# A nanobody against the Fe-S cluster assembly protein HesB

The starting design is a nanobody (VHH) with no reliably predicted way of sitting on its target, the Fe-S cluster assembly protein HesB from Paenibacillus. All structures and binding outcomes here are computed, and none is measured in the lab.

Target sequence: MLFVVSEKAIYSFKNDWDLKEGQYVRIYAKYVGGGSEAFSIGINVSATPIDPTLVKSIGGFNFFIEKTDAWILQDELLQIDCNEDGIFSNKISY

Starting design: AVQLQASGGGFVQPGGSLRLSCAASGFTSDDNAEGWFRQAPGKEREFVSAILDEVNFTYYADSVKGRFTISRDNSKNTVYLQMNSLRAEDTATYYCARHDDSQFLIFDDADYYDVWGQGTQVTVSS

Co-folded model of the target and the binder:
Amino acid sequence: MLFVVSEKAIYSFKNDWDLKEGQYVRIYAKYVGGGSEAFSIGINVSATPIDPTLVKSIGGFNFFIEKTDAWILQDELLQIDCNEDGIFSNKISY
Amino acid sequence: AVQLQASGGGFVQPGGSLRLSCAASGFTSDDNAEGWFRQAPGKEREFVSAILDEVNFTYYADSVKGRFTISRDNSKNTVYLQMNSLRAEDTATYYCARHDDSQFLIFDDADYYDVWGQGTQVTVSS
């Protein structure tokens, strides 16, 4: 499983989202409803780990995935980047 | 320990092409990222392109999108940077770099990369 973050996204977390060094960032399966893709990648900065499958410190933040969300990243790359509209994510299949 | 050897630099006219190579030797893993960075005299080092070994993920700095292509030949443990439509502002020393932690990385941050090759000079001048 691969998870990549751009410098622009780290900068935005720090300066636009006002996250502090050592804060937790949850990556989760976000239900978005109907159609062919019922779930997307959600980012929650108010959560702390309960039973994570992975916790990784990168860019000064602690990114984590709860065991119940791990299926959304199986055999996929998660990219977190930032554009004019803010933080966004992409999933890229192997 | 992994060692990187960059090659392929040279003198070229504007509009020309060069292909840089970055050969890895020593112990290597399948879970790695390789990147190209460049530094012109008097300027800070800047990100050019990155590739992840396990997936078809490539990323390019805006200044080189559409002109540069990064690729990898796993049979040779070599990463290539094909540079087309070269401009004077592409003149720099080009460095390849590698990071072996495949789970989480900041792919365009030079400080994230653990192993660096020696630079190869690219000079674009009429």
């Amino acid at each position: 499983m691969l998870f990549v973050v751009s410098e622009k996204a780290i900068y935005s977390f720090k300066n636009d989202w006002d996250l502090k060094e050592g804060q937790y960032v949850r990556i989760y399966a976000k239900y978005v409803g109907g159609g062919s893709e019922a779930f997307s990648i959600g980012i929650n900065v108010s959560a702390t780990p309960i039973d994570p499958t992975l916790v990784k410190s990168i860019g000064g933040f602690n990114f984590f995935i709860e065991k119940t969300d791990a299926w959304i990243l199986q055999d996929e790359l998660l990219q977190i980047d930032c554009n004019e509209d803010g933080i966004f994510s992409n999933k890229i299949s192997y | 320990a992994v060692q990187l050897q960059a090659s392929g630099g040279g003198f070229v006219q504007p509009g020309g092409s060069l292909r840089l190579s970055c050969a890895a030797s020593g112990f290597t893993s399948d879970d790695n990222a390789e990147g190209w960075f460049r530094q012109a005299p008097g300027k800070e080092r800047e990100f050019v392109s990155a590739i992840l070994d396990e997936v078809n993920f490539t990323y390019y700095a805006d200044s080189v999108k559409g002109r540069f292509t990064i690729s990898r030949d796993n049979s040779k443990n070599t990463v290539y940077l094909q540079m087309n439509s070269l401009r004077a502002e592409d003149t720099a020393t080009y460095y390849c770099a590698r990071h072996d932690d495949s789970q989480f990385l900041i792919f365009d941050d030079a400080d994230y990369y653990d192993v660096w090759g020696q630079g190869t000079q690219v000079t674009v001048s009429s």

Residues are numbered sequentially along each chain, without an antibody numbering scheme. Each design is made from, and compared with, the best one so far, called the incumbent.

## The CDR1 and CDR3 loops

What happens with N32Y in CDR1 and Q103D in CDR3?

The design is a better predicted binder and becomes the incumbent. The nanobody now settles into a defined position, with its D103 just brushing target M1, L2, F3 and K56, while its Y32 makes no consistent contact. Such light contacts do not explain the gain, and neither edit can be credited alone.

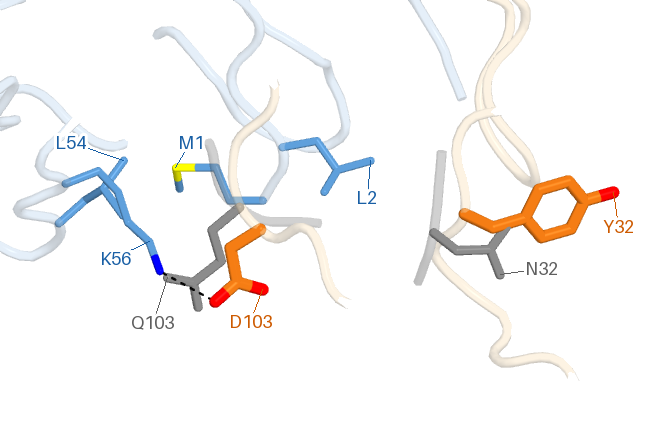
Q103D and N32Y are shown with target M1, L2, L54 and K56, with old side chains in gray, new ones in orange and target residues in blue. Dashes in these pictures mark polar contacts in a single prediction; the text counts only contacts that most of the models share.

What does I106N do in CDR3?

It gives a far poorer predicted binder. In the incumbent, I106 rests against target E7, in a helix, and I58, in a strand. With asparagine, the nanobody can no longer be placed reliably. The two side chains are similar in size, so the likely problem is a polar amide where the target offers nonpolar surface.

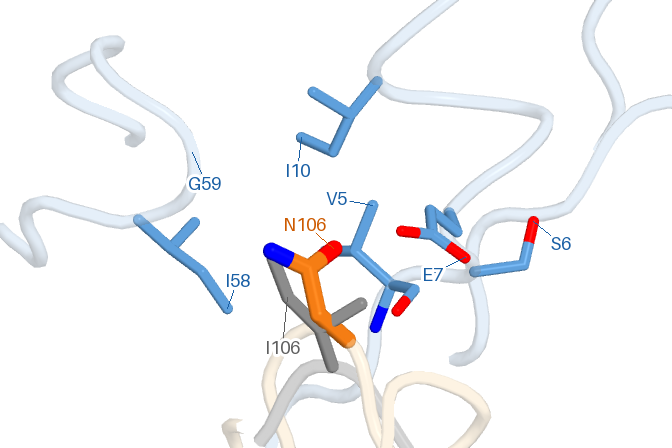
I106N is laid onto the earlier design's pose, with target S6, E7, I10 and I58.

## CDR2 alongside CDR3

How do N56D in CDR2 and F104L in CDR3 fare together?

This design is a poorer predicted binder, so the incumbent stays. Binder position 56 only grazes target I92 and S93 with either side chain, and L104 lies against target F3, K56 and I58 just as F104 does. Leucine may fill that largely hydrophobic patch less well, or the added charge may be unwelcome, but the unchanged contacts do not settle it.

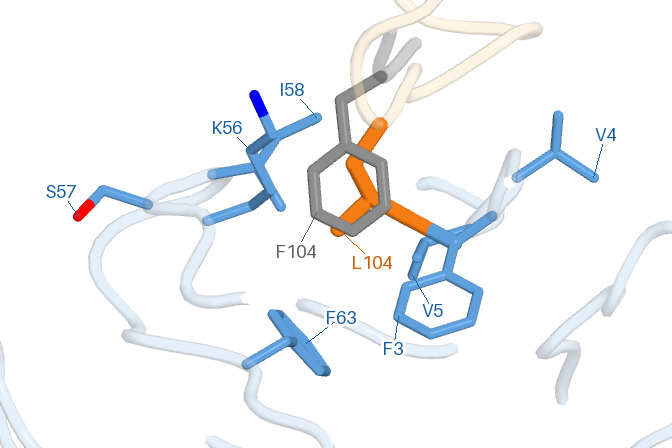
F104L is shown with target F3, K56, I58 and F63.

What about L105F with D108E, both in CDR3?

The result is a poorer predicted binder. The incumbent's L105 forms a backbone hydrogen bond with target V5. Its D108 sits against target S6 and E7 and hydrogen-bonds to the E7 backbone, despite their like charges. Both edits add bulk while keeping the general chemistry, and no dependable placement remains. Crowding is plausible at either position.

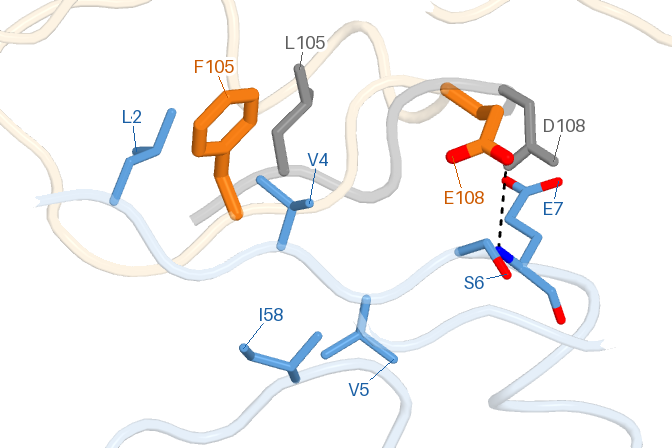
D108E and L105F appear with target V4, V5, S6 and E7.

What follows from N56L and F107D?

They make a much poorer predicted binder, with no clear position on the target. Binder N56 has little contact to lose, whereas F107 lies across V4, V5 and S6 of the target's N-terminal strand. Putting a carboxylate against two valines is probably costly, since it must shed water without finding a partner, though N56L may contribute too.

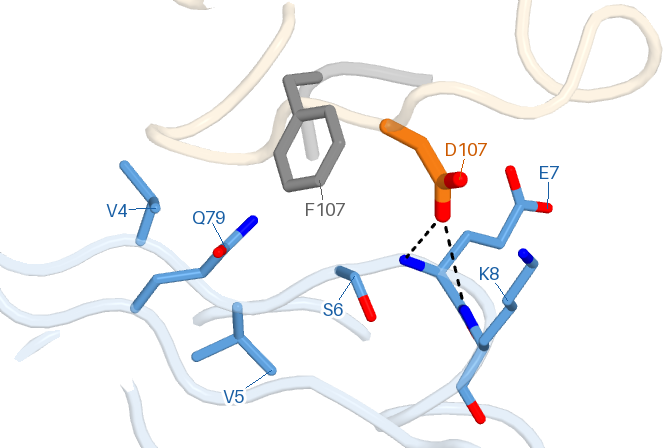
F107D is shown with target V4, V5, S6 and Q79.

How does the nanobody respond to N56R with D108Y?

It is a far poorer predicted binder and loses its defined placement. Arginine adds length and positive charge near target I92 and S93. Tyrosine puts a large ring where the small D108 bonds to the backbone of target E7. Losing that close fit is a reasonable explanation, but the two edits are not separated here.

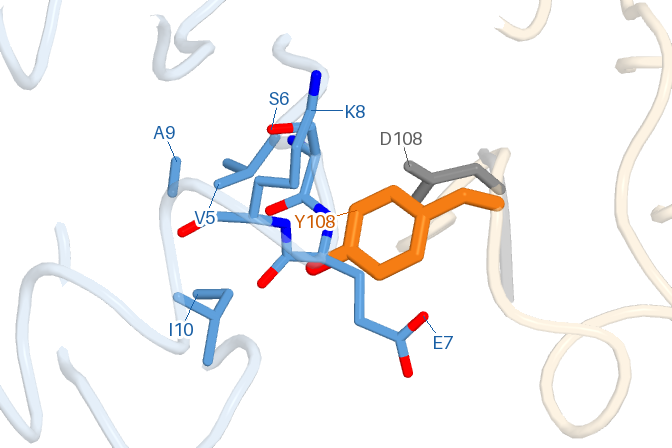
D108Y is laid onto the earlier design's pose, with target S6, E7 and K8.

What is the effect of Y59L in CDR2 with F104Y?

The pair yields a poorer predicted binder whose position is uncertain. The incumbent's Y59 leans on target D81 and hydrogen-bonds to it, which a leucine side chain cannot do. F104Y keeps the ring but brings a hydroxyl to the patch formed by target F3, K56 and I58. Either change could account for the drop.

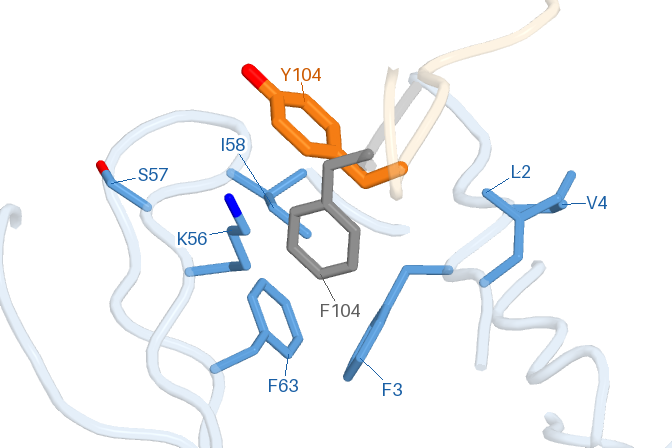
F104Y appears with target F3, K56, I58 and F63.

And Y59K on its own?

This is a far poorer predicted binder, and the incumbent still carries only N32Y and Q103D. Lysine could in principle pair with the acidic target D81, yet no convincing complex is predicted. Tyrosine's combination of a flat ring and a hydroxyl seems to suit this spot better than an opposite charge on a flexible chain.

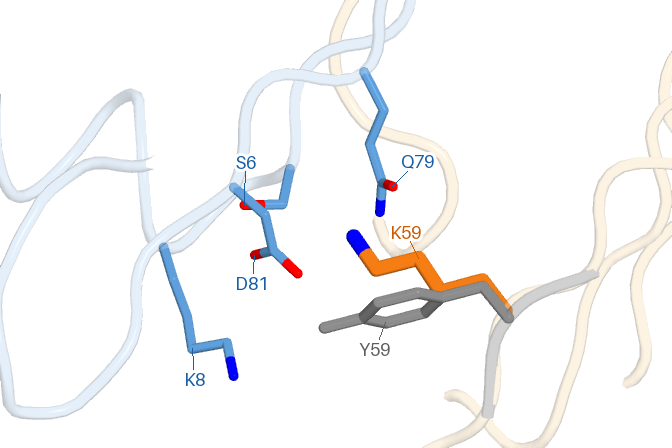
Y59K is laid onto the earlier design's pose, with target S6, K8, Q79 and D81.

## CDR3 along the target's N-terminal strand

What does F107I change?

It produces a far better predicted binder, the new incumbent. Where F107 rests on target V4, V5 and S6, I107 forms a backbone-to-backbone hydrogen bond with V5, and the neighboring binder I106 gains contact with target S6. Isoleucine is still hydrophobic, but smaller and branched at the beta carbon, a shape that favors an extended backbone. It probably lets CDR3 pair more closely with the target strand, as in a beta sheet.

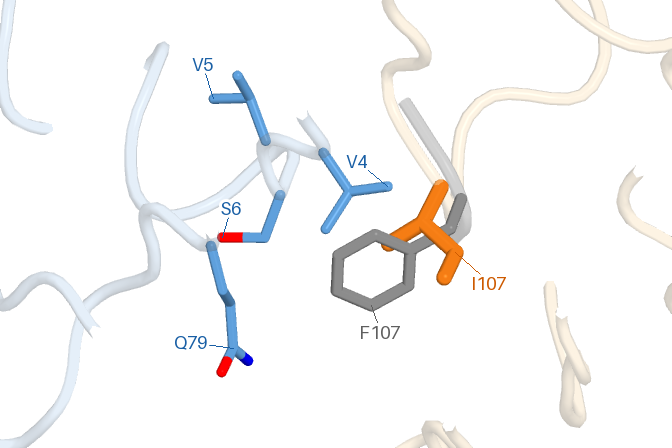
F107I is shown with target V4, V5, S6 and Q79.

Where do the CDR3 edits S102T and D108G lead?

They lead to a much poorer predicted binder. T102 gains a backbone hydrogen bond with target M1, which S102 only skims. G108, however, hardly reaches target E7, losing aspartate's packing and hydrogen bond. Binder I106 also comes away from target S6, and binder K65 ends up near the like-charged target K8. These costs appear to outweigh the new bond, and glycine may also loosen the loop.

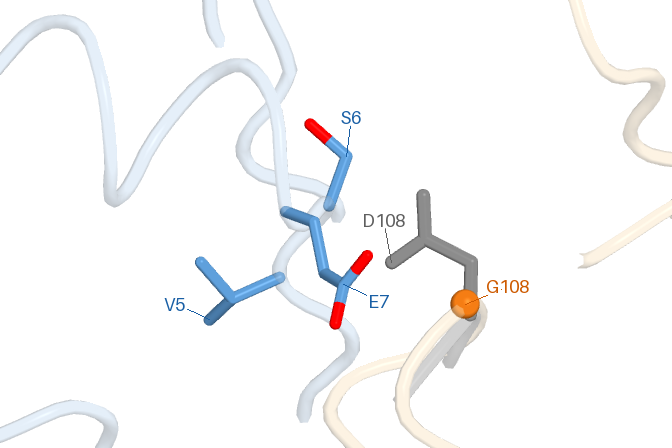
D108G appears with target V5, S6 and E7.

How does I106N fare with I107 beside it?

Again the design is a far poorer predicted binder. N106 still touches target E7 and I58 and adds a hydrogen bond to E7, but loses target S6. Binder I107 loses its backbone bond to target V5, binder V55 leaves target L77, and binder K65 approaches target K8. Both results with I106N suggest that a hydrophobic side chain here helps seat the loop, and that an extra polar bond is no substitute.

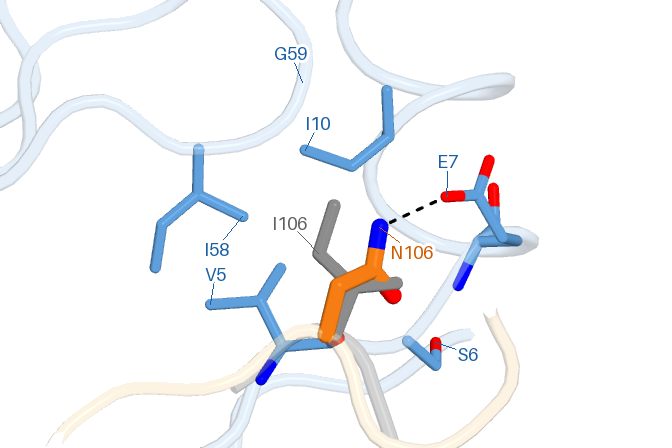
I106N is shown with target V5, S6, E7 and I58.

What comes of S102H with F104M?

The design is a comparable predicted binder, and neither edit is kept. H102 stays at the fringe of target M1 and L2, while M104 covers target F3, K56 and I58 as phenylalanine does. Binder L52, E54 and D103 pick up contacts with target L2, Y94 and K56 respectively, with no net benefit. Flexible methionine may adapt to the patch better than leucine or tyrosine, though each comes with a second edit.

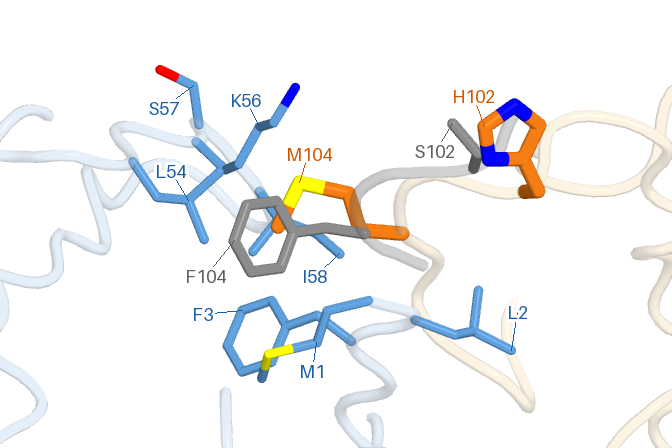
F104M and S102H appear with target M1, L2, F3, K56 and I58.

## Where the target's strand meets its helix

What happens when D108K reverses a charge?

The nanobody is a far poorer predicted binder, with no settled position. Binder D108 sits close to the negative target E7, so charge alone would argue for lysine. But aspartate can accept a hydrogen bond from the backbone at the start of a helix, and a lysine side chain cannot. That bond and the compact fit seem to matter more than the repulsion.

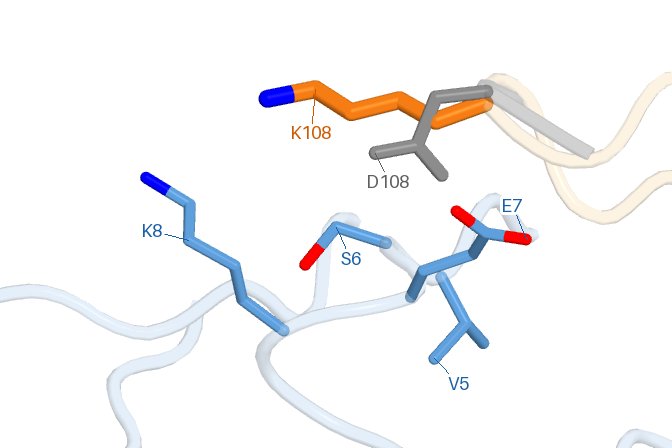
D108K is laid onto the earlier design's pose, with target V5, S6, E7 and K8.

What do D103I and D109N do in CDR3?

They give about as good a predicted binder as the incumbent, which stays. D103 makes backbone hydrogen bonds with target L2 and F3, while I103 keeps the one to F3 and rests against L2. N109 retains contact with target E7 and adds a hydrogen bond to it, and neither binder position 108 nor 109 now holds a like charge close to E7. These changes may offset one another, or each may matter little.

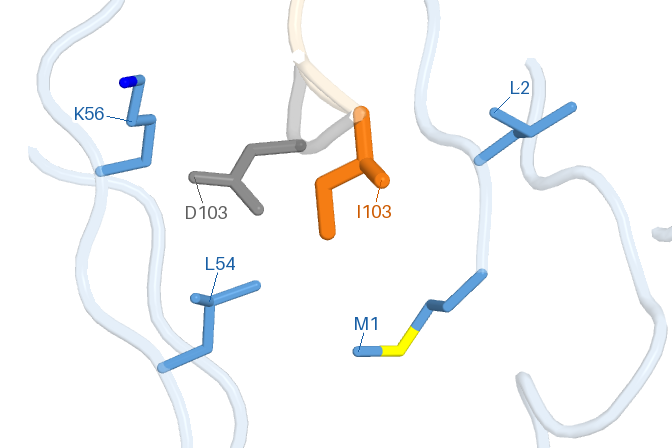
D103I is shown with target M1, L2, L54 and K56.

How does D108E behave by itself?

It makes a much poorer predicted binder. E108 keeps aspartate's contacts with target S6 and E7, including the hydrogen bond to the backbone. Its neighbors shift, however: binder I106 loses target S6, and binder D109 no longer rests on target E7. New contacts from binder L52, E54 and V55 to target L2, Y94 and I92 do not compensate. One extra methylene may be enough to push the adjoining loop out of place.

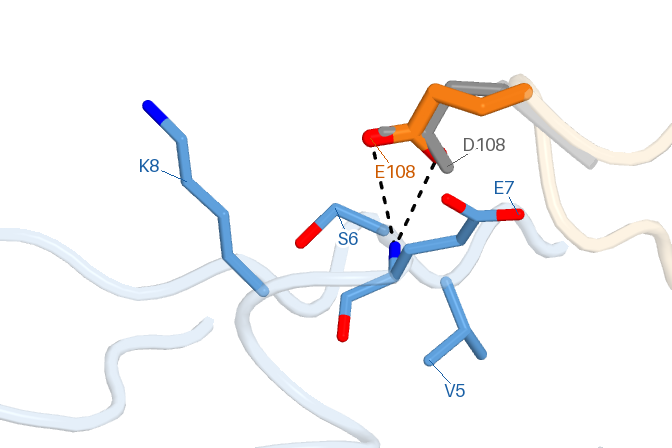
D108E appears with target V5, S6, E7 and K8.

What results from L105I with D109S?

This design is a better predicted binder and takes over as the incumbent. I105, like leucine, lies against target M1 and V4 and forms backbone hydrogen bonds with target F3 and V5. S109 still touches target E7 but brings no negative charge to it. Less repulsion and isoleucine's preference for strands are both plausible reasons, and neither edit is tested alone.

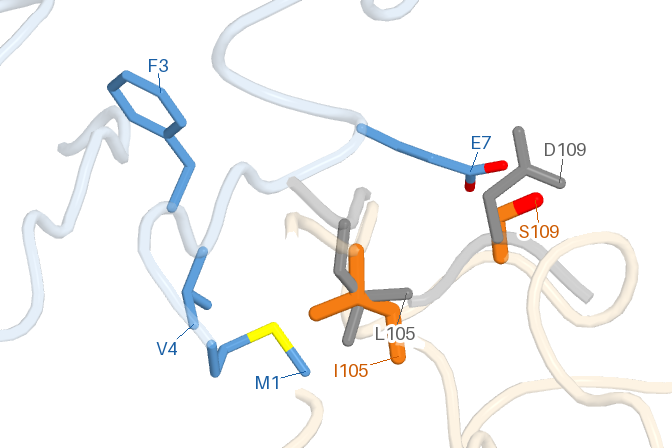
L105I and D109S are shown with target M1, F3, V4 and E7.

## The whole interface

The best design overall carries N32Y, Q103D, L105I, F107I and D109S. It is a far better predicted binder than the start, although its interface is modelled with only moderate confidence.

Final design: AVQLQASGGGFVQPGGSLRLSCAASGFTSDDYAEGWFRQAPGKEREFVSAILDEVNFTYYADSVKGRFTISRDNSKNTVYLQMNSLRAEDTATYYCARHDDSDFIIIDSADYYDVWGQGTQVTVSS

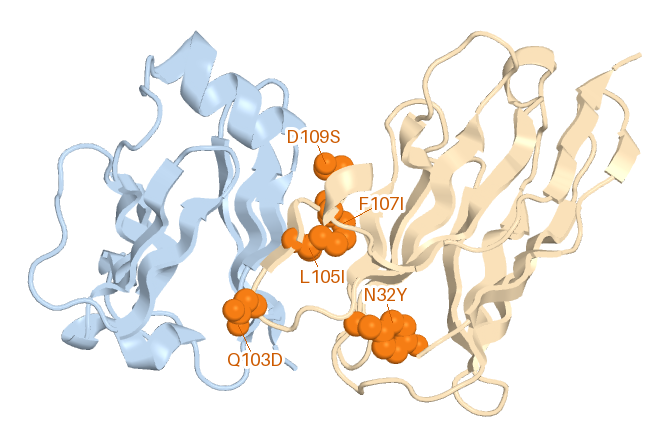
The whole final complex is shown with the target in pale blue, the binder in pale orange and the side chains that differ from the start as orange spheres.

What does this target want from a binder?

The predictions favor an extended CDR3 paired with the target's N-terminal segment, through backbone hydrogen bonds from binder positions 103, 105 and 107 to target L2, F3 and V5. Binder positions 104 to 107 do best with hydrophobic side chains. Phenylalanine, or possibly methionine, at 104 covers target F3, K56 and I58, and three isoleucines follow, with the clearest evidence at 106 and 107. A short aspartate is favored at 108, bonded to the backbone of target E7, and a small neutral residue appears to suit 109. Binder positions 102 and 103 seem more tolerant.

Outside CDR3, the predictions favor keeping binder Y59 against target D81. In the final model, binder F57 also covers target V4, L77, Q79 and I92, binder D31 bonds to the backbone of target M1, and framework D62 forms a salt bridge with target K8, though no edit tests these three.

The changes to avoid are polar side chains in the hydrophobic run of CDR3, anything larger than aspartate or as small as glycine at 108, and lysine at 59 or 108, even though an acidic target residue lies next to each.